Target: translation initiation factor IF-3 (the sequence may be one domain of it).

Target sequence: MITNEQIRATEVLLTGVNGENLGVVPTKEALQMAKSLKVDLVCTSLMSSPPPCKLAGKGASKMEKNKAQQQERKASTGTKLKEIRLTSLIEEHDYDTKKRQAERILTAGNDVQLTVLVDKKKTDPAKQLVERLIRDLEHCGKQDKGIQVSGKQVIAILRAK

Starting binder, a 63-residue minibinder: SQREYLMNIARRVFRRQFGGDAEAEREFMEFMYYNPDFEDDEEGHQDFMESFLRFIRRLQRRQ

A model of the two together, with the target as the first chain:
Amino acid sequence: MITNEQIRATEVLLTGVNGENLGVVPTKEALQMAKSLKVDLVCTSLMSSPPPCKLAGKGASKMEKNKAQQQERKASTGTKLKEIRLTSLIEEHDYDTKKRQAERILTAGNDVQLTVLVDKKKTDPAKQLVERLIRDLEHCGKQDKGIQVSGKQVIAILRAK
Amino acid sequence: SQREYLMNIARRVFRRQFGGDAEAEREFMEFMYYNPDFEDDEEGHQDFMESFLRFIRRLQRRQ
């Protein structure tokens, strides 16, 4: 089984973690994708050029402890305000990702600005999304002021508890 | 920065499959606009790349 840096070809025919067709990708880029996803790049055949490879998951059960240490070091001085941008048309999995990012910011002791762009001047969906995020983040952040609504965006600031 | 490097990888992967498709290009620009400020650490890198793969899969299912 040839994996990761053992792959000598300059390009691979890449399949993603869930079977996504990623096409022909330079091996260096495929390796960086594997590293960022915390998976292996696995070559399934050496007889083709470019060789077919897959991003193949491995167990990730040991990652939780290191996150706290990295966040503490990065937040060593002063409170910062970080921006999270969303669309009102956001899909549920992407919503969960944004919520986790905001939770990480607040738990590290920093403030977060939630910015939702208004789609086609429809401010109500954007406002509802901001209100949902505020409720979902109530355990780690507190709304600083009222929600700011304009024709282009809806903004709220949450302060770390 | 590693964040910029991963974003460039995503742009190149997208363009190889969907370059010239104006609707897909618009959707990719929106995807990148809503995901530019992920933390430049391991969790942020993972979140971005997972989101990118979900985006690619959504585009491929419509074809």

Every structure and every verdict below is a computer model's view of the interface, not a laboratory result.

### Trial 1: Ser51Met

The first mutation swaps a small polar residue for a long, greasy one on the binder's helix 3. Predicted binding is stronger than for the starting design, which serves as the first parent. Ser51 sits at the edge of the interface, only marginally near the target's Asp94 and Thr97. Met51 lies firmly against Thr97. Nearby, the binder's Asn35 picks up a hydrogen bond to Lys98 and Arg54 a salt bridge with Glu91. The likely reason is size: methionine covers target surface that serine is too short to reach. Met51 is carried forward into the new parent.

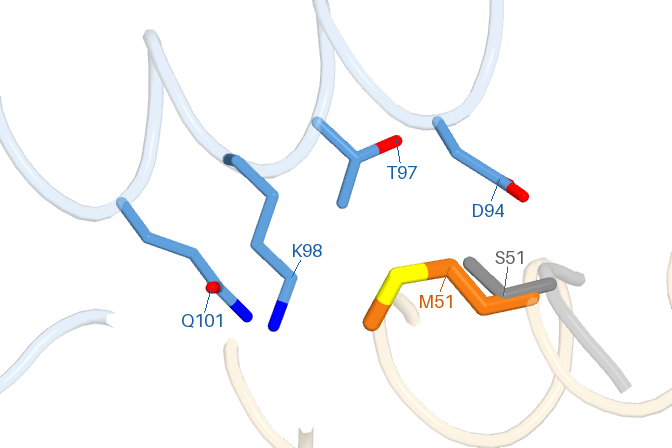
Ser51Met, with the old side chain in gray, the new one in orange and the target's Asp94, Thr97, Lys98 and Gln101 in blue. These views use one predicted model apiece and draw its polar contacts as dashes; the text goes by what most predictions agree on, which may be fewer bonds.

### Trial 2: Glu50Tyr

This mutation puts a large aromatic ring one position earlier on helix 3. It is predicted to diminish binding, so the parent stays as it was. Glu50 rests against the target's Leu37. Tyr50 keeps that contact and adds Val17, while the binder's Gln46 and Leu53 also gain neighbors. On contacts alone this looks like a gain, so they don't explain the result. One possibility is that the bulky ring fits poorly here, where the acid it replaces is smaller and charged.

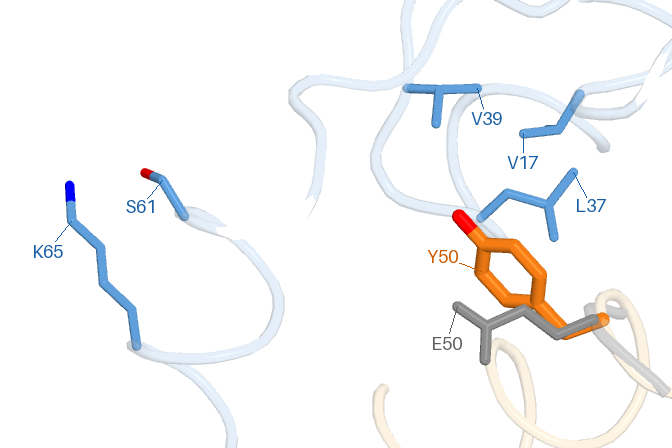
Glu50Tyr, with the target's Val17, Leu37, Val39, Ser61 and Lys65.

### Trial 3: Arg54His

Here a long, positively charged side chain on helix 3 becomes a shorter ring. Predicted binding is about level with the parent's, and the mutation is not kept. Arg54 is a busy residue: it forms salt bridges with the target's Glu91 and Asp94, lies on His93 and hydrogen-bonds to Thr97. His54 holds on to His93 and makes a hydrogen bond to Glu91, but the links to Asp94 and Thr97 go. The binder's Arg58 also loses its salt bridge with Asp94. Perhaps the surviving contacts make up for the lost charge pairing.

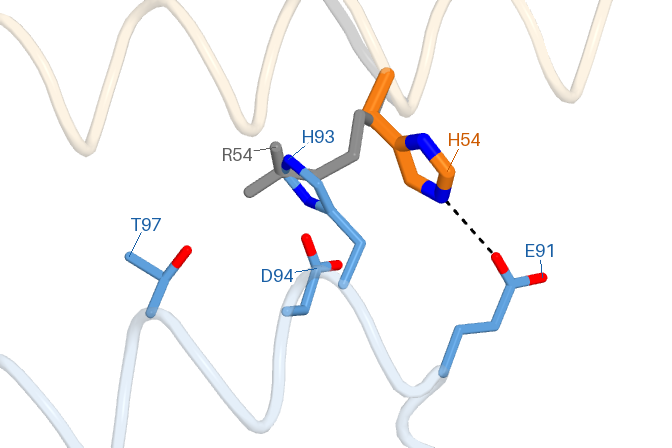
Arg54His, with the target's Glu91, His93, Asp94 and Thr97.

### Trial 4: Tyr5Gly + Tyr33Gln + Glu39Asp + Glu50Gln

These four mutations touch helix 1, helix 2, the loop before helix 3, and helix 3 itself. Together they give weaker predicted binding than the parent, and none is kept. Tyr5 lies on the target's Gln32, and Gly5 touches nothing steadily. Tyr33 covers Arg85 and Leu117, whereas Gln33 only grazes Arg85. Asp39 keeps the salt bridge that Glu39 makes with Lys82, and Gln50 has a looser hold on Leu37 than Glu50. Losing two aromatic side chains probably costs contact area, but the trial can't divide the blame.

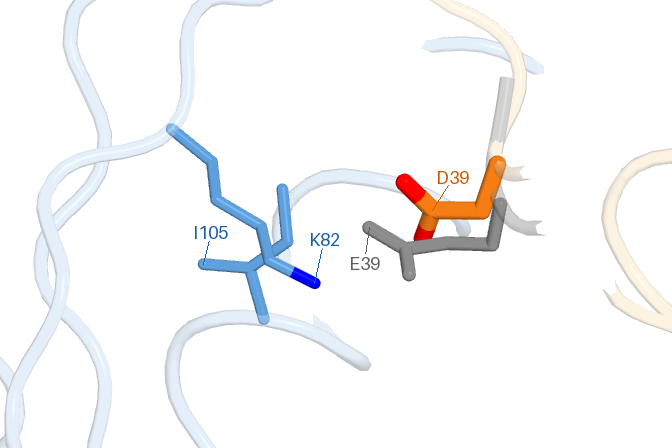
Glu39Asp, with the target's Lys82 and Ile105.

### Trial 5: Glu50Lys

Position 50 comes up alone again, this time with its charge reversed. The mutation is predicted to diminish binding, and the parent is unchanged. Lys50 still lies against the target's Leu37, as Glu50 does. The binder's Gln46 and Arg57 even gain hydrogen bonds to the target's backbone, at Leu37 and Asn18. A plausible reason is charge: the target has lysines in this area, Lys62 and Lys65, which should tolerate an acid better than another base.

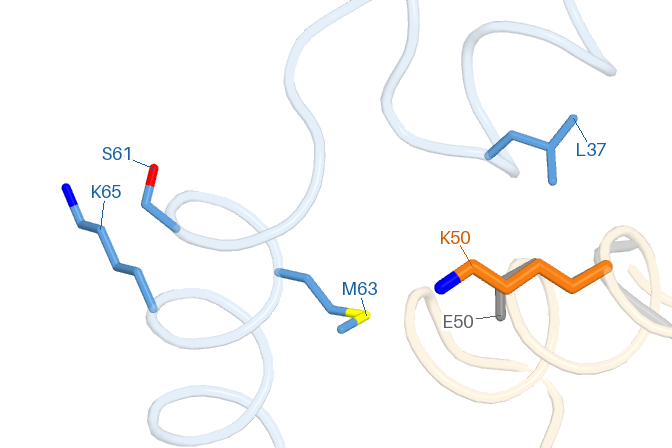
Glu50Lys, with the target's Leu37, Ser61, Met63 and Lys65.

### Trial 6: Asp47Glu

This mutation on helix 3 keeps the negative charge and lengthens the side chain. Predicted binding is weaker than the parent's, and Asp47 stays. Asp47 lies on the target's Thr97 and forms a salt bridge with Arg104. Glu47 does both and adds a hydrogen bond to Gln101. The listed contacts therefore give no reason for the loss. The extra length may simply suit this spot less well, though that is a guess.

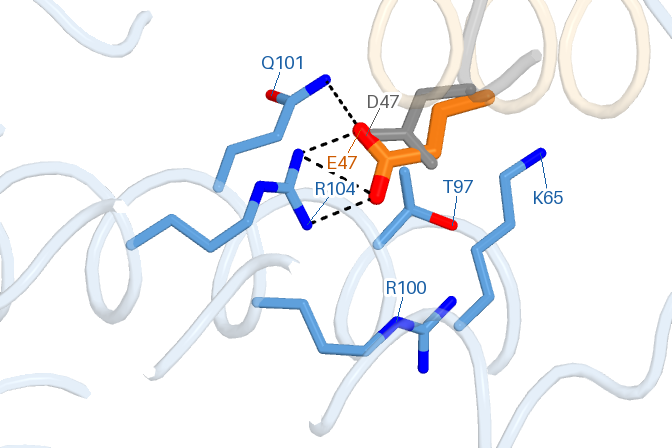
Asp47Glu, with the target's Lys65, Thr97, Arg100, Gln101 and Arg104.

### Trial 7: Asp47Gln

The same position now loses its charge. Again the mutation is predicted to diminish binding, and the parent stands. Gln47 still touches the target's Thr97, but the salt bridge with Arg104 becomes a hydrogen bond. The binder's Asp41 forms a salt bridge with Arg104 instead, while Glu50 lets go of Leu37. Swapping a charged partner for a neutral one opposite an arginine probably weakens the pairing.

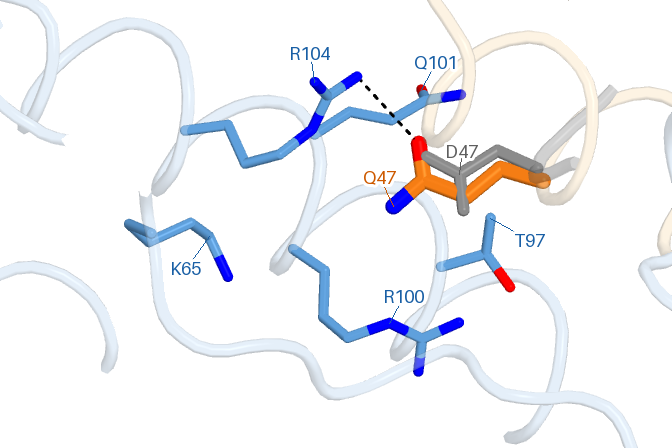
Asp47Gln, with the target's Lys65, Thr97, Arg100, Gln101 and Arg104.

### Trial 8: Ile9Leu + His45Gln + Glu50Leu + Met51Ser

One mutation falls on helix 1 and three on helix 3, including a return to serine at position 51. Predicted binding is much weaker than the parent's, and all four are dropped. Leu9 keeps the contacts Ile9 has with the target's Glu29 and Met33, and Leu50 stays on Leu37. Position 45 is marginal before and after, close to Ser36. The clearest local change is at 51, where serine loses methionine's firm contact with Thr97. That fits trial 1, but such a large drop can't be pinned on any one of the four.

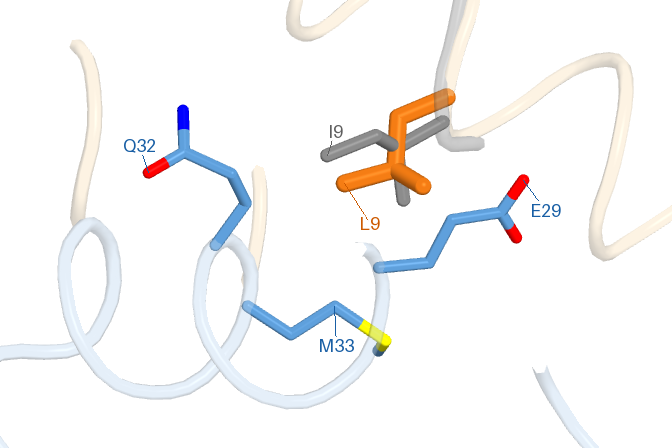
Ile9Leu, with the target's Glu29, Gln32 and Met33.

### Trial 9: Gln60His

This mutation sits near the end of helix 3. It is predicted to boost binding, and His60 joins Met51 in the new parent. Gln60 lies against the target's Asn21, and its side chain hydrogen-bonds to that residue's backbone. His60 does the same. Around it, the binder's Arg16 gains contact with Pro26, Leu53 with Glu20 and Ile56 with Leu22. Histidine's ring may offer a flatter surface while staying polar enough for the hydrogen bond.

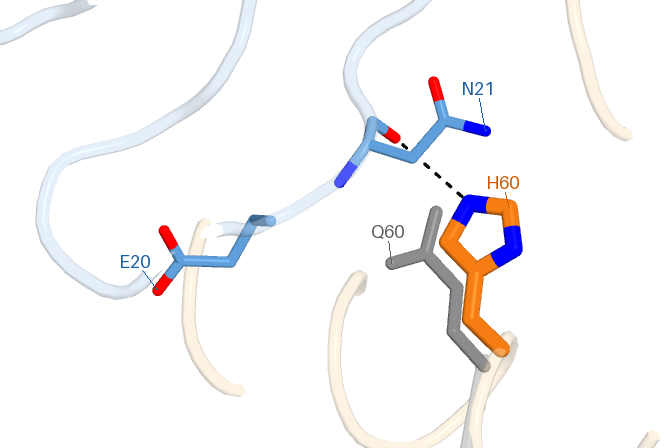
Gln60His, with the target's Glu20 and Asn21.

### Trial 10: Glu39Leu

An acid in the loop before helix 3 becomes a greasy residue. Predicted binding barely differs from the parent's, so the mutation is not adopted. In this parent Glu39 only brushes the target's Arg73, Lys82 and Ile105. Leu39 lies on Arg104 instead. The charge pairs nearby reshuffle: the binder's Asp41 moves from Arg73 to Arg104, and Asp47 loses its own salt bridge with Arg104. These gains and losses may roughly cancel.

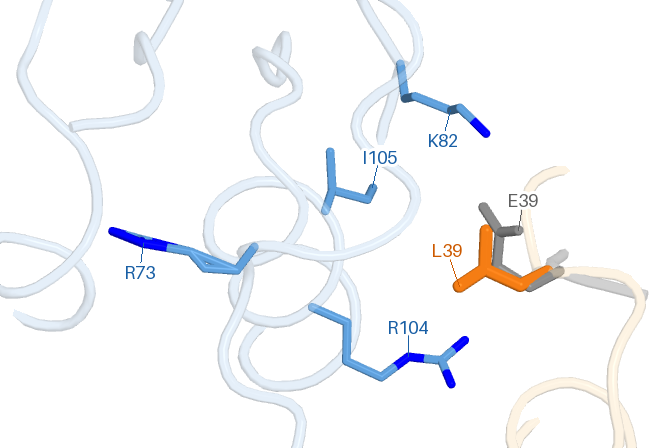
Glu39Leu, with the target's Arg73, Lys82, Arg104 and Ile105.

### Trial 11: Ile9Thr + Tyr33Glu + Asp47Thr + Glu50Arg

Four mutations spread over all three helices. Predicted binding is much weaker, and the parent is kept. The binder also settles differently on the target. Thr9 loses Gln32 but keeps Glu29 and Met33. Glu33 leaves Arg85 and Leu117, Thr47 gives up Thr97, Gln101 and Arg104, and Arg50 merely grazes Leu37. The binder's Tyr34 loses its hold on Arg85, Leu86 and Thr87 as well. Removing an aromatic residue and an acid that faces an arginine probably hurts, but the shares can't be separated.

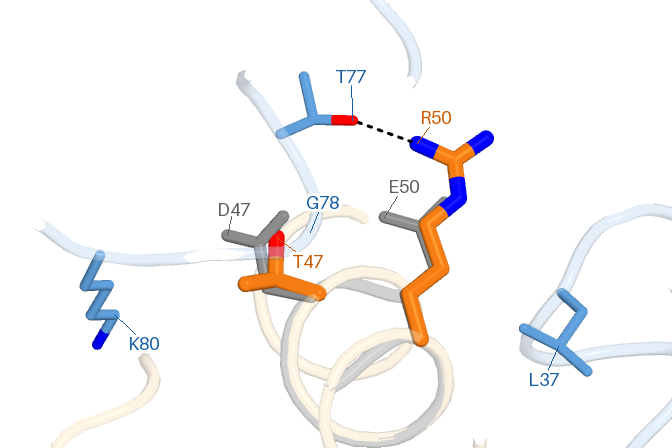
Asp47Thr and Glu50Arg, with the old binder laid onto the new pose and the target's Leu37, Thr77, Gly78 and Lys80.

### Trial 12: Ile9Met + Glu39Arg + Glu43Ala + Leu53Phe

This set mixes two greasy swaps with the loss of two acids. Together the mutations are predicted to diminish binding sharply, and none is carried forward. Phe53 touches more of the target than Leu53 does, adding Gly16, Met33, Leu37 and Leu55 to Glu20 and Leu22. Met9 gives up Gln32. Arg39 brings a positive charge close to the target's Arg104, and Ala43 still touches that arginine but has no charge to offer it. Repulsion around Arg104 is a reasonable suspect, though the trial doesn't isolate it.

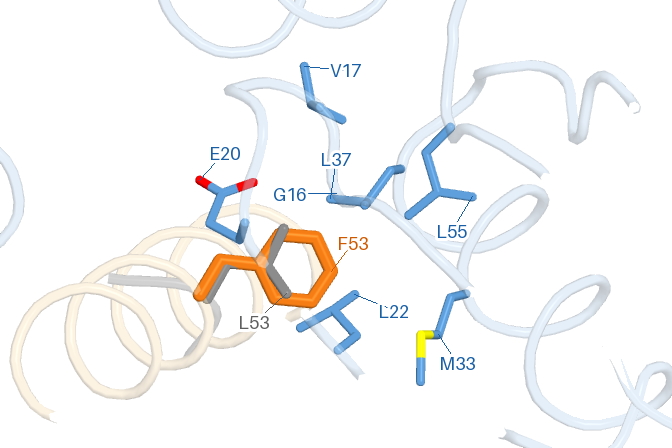
Leu53Phe, with the target's Gly16, Val17, Glu20, Leu22, Met33, Leu37 and Leu55.

### Trial 13: Arg12Lys + Asn35Gln + Gln46Leu + Arg54Asn

The mutations fall on helix 1, the loop after helix 2, and helix 3. Predicted binding drops far below the parent's, which remains in place. Lys12 preserves the salt bridge with the target's Glu29. Gln35 loses the hydrogen bond Asn35 makes to Lys98, and Leu46 trades Lys38 for Leu37. Asn54 only skims Glu20, His93 and Asp94, where Arg54 has a salt bridge, a hydrogen bond and a firm contact. Asparagine is short and uncharged, so it probably can't do arginine's job, but the other mutations may contribute.

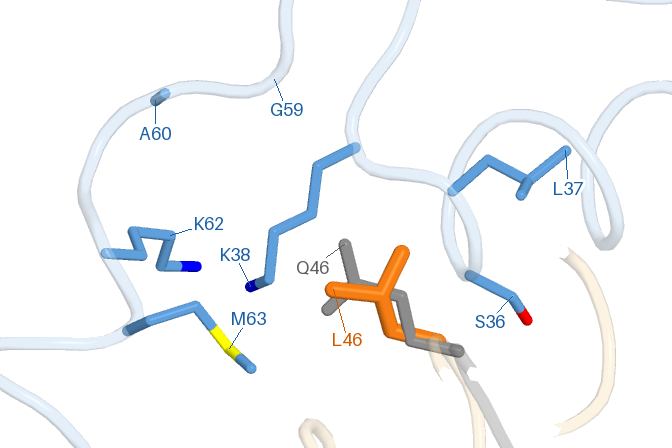
Gln46Leu, with the target's Ser36, Leu37, Lys38, Gly59, Ala60, Lys62 and Met63.

### Trial 14: Glu50Leu

Leucine, part of trial 8's set, is now tried alone at position 50. Predicted binding is essentially unchanged, and Glu50 remains in the parent. Leu50 lies on the target's Leu37, just as Glu50 does. The binder's Val13 gains Val25, and Asp47 loses its hydrogen bond to Gln101. Leucine suits a greasy neighbor but gives up the acid's charge, which may be why nothing is gained overall. Trial 8's large drop probably owes more to its other mutations, or to the combination.

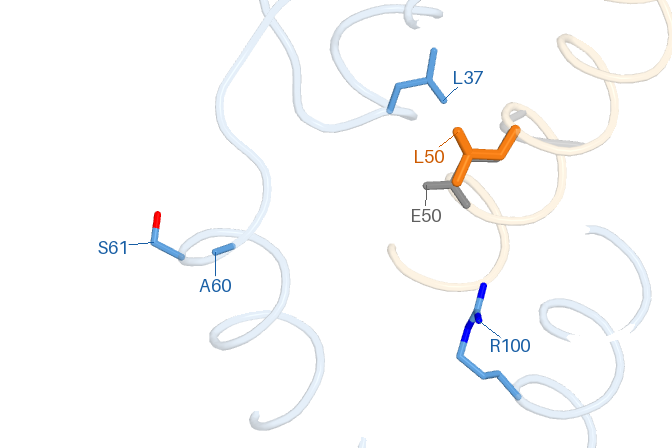
Glu50Leu, with the target's Leu37, Ala60, Ser61 and Arg100.

### Trial 15: Arg12His + Glu42Gln + Gly44Ser + Ile56Leu

One mutation is on helix 1 and the rest are on helix 3. Predicted binding is far weaker, and the parent holds. His12 replaces a salt bridge with the target's Glu29 by a hydrogen bond. Gln42 loses the salt bridge Glu42 has with Lys38, though its side chain reaches the backbone of Lys35 and Ser36. Position 44 stays marginal near Arg104, and Leu56 loosens its grip on Leu22. Two charge pairs disappear together, which probably matters, but no single mutation can be blamed.

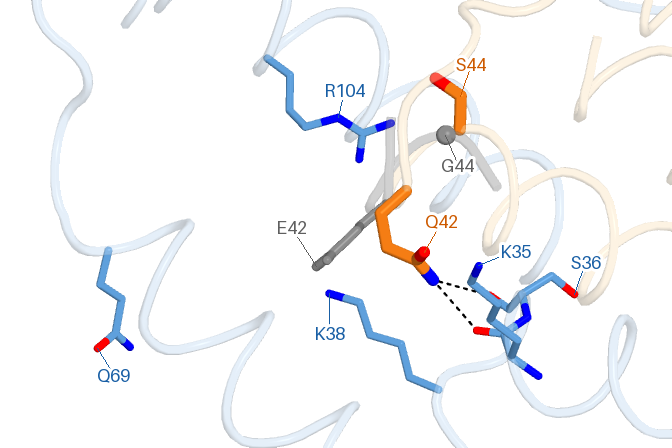
Glu42Gln and Gly44Ser, with the target's Lys35, Ser36, Lys38, Gln69 and Arg104.

### Trial 16: Gln2Ile + Arg16Gln + Met49Glu + Leu53Phe

Two mutations on helix 1 join two on helix 3. As a set they are predicted to weaken binding greatly, and the parent is unchanged. The binder shifts on the target, and all four new residues end up without steady contact. Lost are Gln2's hydrogen bond to Gln32, Arg16's salt bridge with Glu29, Met49's contact with Met33 and Leu37, and Leu53's with Glu20 and Leu22. Putting a charged glutamate where methionine meets greasy residues is a likely contributor, though not a proven one.

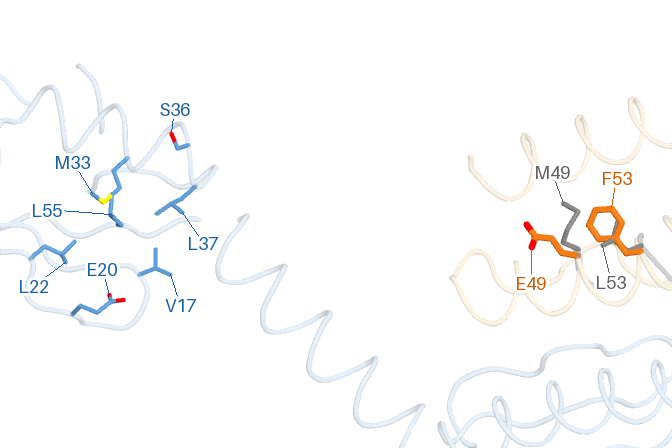
Leu53Phe and Met49Glu, with the target's Val17, Glu20, Leu22, Met33, Ser36, Leu37 and Leu55.

### Trial 17: Val13Thr + Ala22Glu + Tyr34Phe + Phe38Leu

These mutations cover helix 1, helix 2 and the loop before helix 3. Predicted binding is stronger than the parent's, and all four are carried forward. Thr13 keeps the target's Leu22 and adds Met33. Position 22 touches nothing before or after. Phe34 retains all of Tyr34's contacts: Arg85, Leu86, Thr87, Leu117 and a hydrogen bond from the binder's own backbone to Lys98. Leu38 comes marginally near Glu83, Ile84 and Gln101, where Phe38 has no steady contact. Phenylalanine's greasy ring appears to be enough at 34, but the gain belongs to the set, not to any one member.

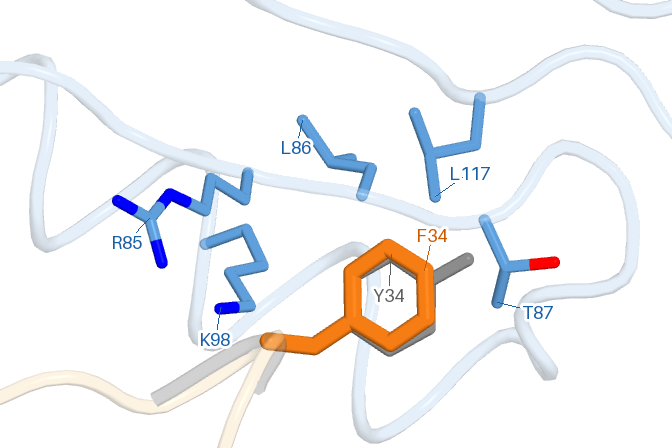
Tyr34Phe, with the target's Arg85, Leu86, Thr87, Lys98 and Leu117.

### Trial 18: Leu38Asn + Arg54His + Ile56Gln + Arg57Leu

The new Leu38 is changed along with three helix 3 residues. Predicted binding is much weaker, so the parent from trial 17 stays. The binder shifts again. Asn38 loses even marginal contact. His54 keeps the target's His93 but drops Asp94 and Thr97, Gln56 barely meets Leu22, and Leu57 loses the hydrogen bond Arg57's side chain makes to the backbone of Asn18. Arg54His alone is close to neutral in trial 3, so the other mutations, or the combination, probably weigh more. A polar glutamine facing Leu22 is one candidate.

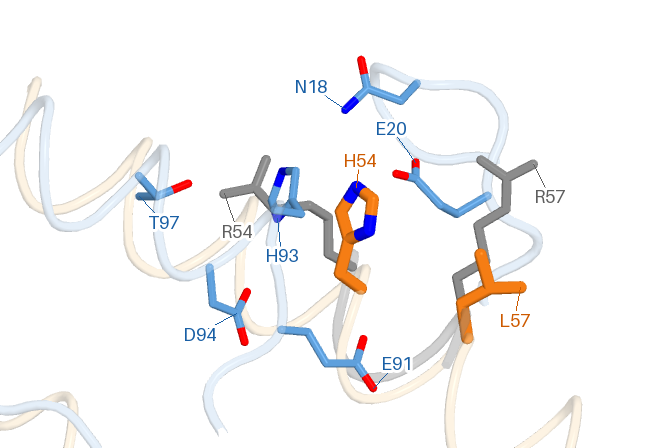
Arg54His and Arg57Leu, with the target's Asn18, Glu20, Glu91, His93, Asp94 and Thr97.

### Trial 19: Asn8Glu

This mutation adds a negative charge on helix 1. Predicted binding is about the same as the parent's, and Asn8 is kept. Neither Asn8 nor Glu8 has steady contact with the target. A residue pointing away from the interface has little direct influence on it, which fits the flat result.

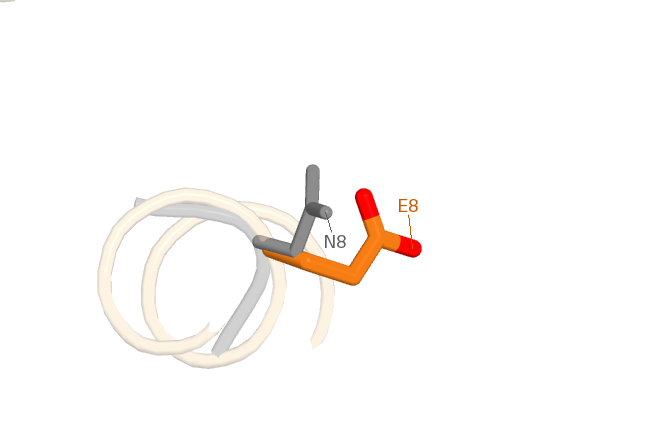
Asn8Glu, with no target residue close enough to be drawn.

### The best design

The best design overall is the parent set in trial 17. It carries Ser51Met, Gln60His, Val13Thr, Ala22Glu, Tyr34Phe and Phe38Leu, and its predicted binding is much stronger than the starting design's.

Final binder: SQREYLMNIARRTFRRQFGGDEEAEREFMEFMYFNPDLEDDEEGHQDFMEMFLRFIRRLHRRQ

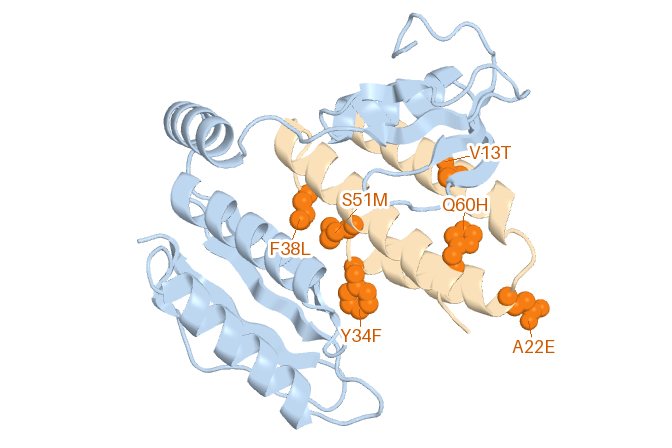
The whole final complex, with the target in pale blue, the binder in pale orange and the side chains that differ from the start as orange spheres.

### What this target wants from a binder

The predictions favor greasy side chains on the binder where the target is greasy. Ile9, Met49, Leu53 and Ile56 meet Leu22, Met33 and Leu37, and every set that alters one of them does much worse, though always alongside other mutations. A bigger ring at 53 doesn't help in either set that has it. Met51, covering Thr97, is supported by its own trial.

An aromatic residue at 34 suits the strand around Arg85, Leu86 and Thr87, and phenylalanine serves there. Tyr33 is best left alone, since both sets that replace it do worse.

Charges should oppose the target's. Asp47 facing Arg104 has the firmest support: glutamate and glutamine each do worse alone. Glu42 pairs with Lys38, Arg12 and Arg16 with Glu29, and Arg54 and Arg58 with Asp94, but the evidence for these comes mostly from combined mutations. Histidine at 54 is tolerated alone.

At 50, keep glutamate or use leucine; lysine and tyrosine each weaken predicted binding. At 60, histidine is favored over glutamine. Avoid positive charge near the target's lysines and Arg104, charged groups in the greasy patch, and changing several contact residues at once.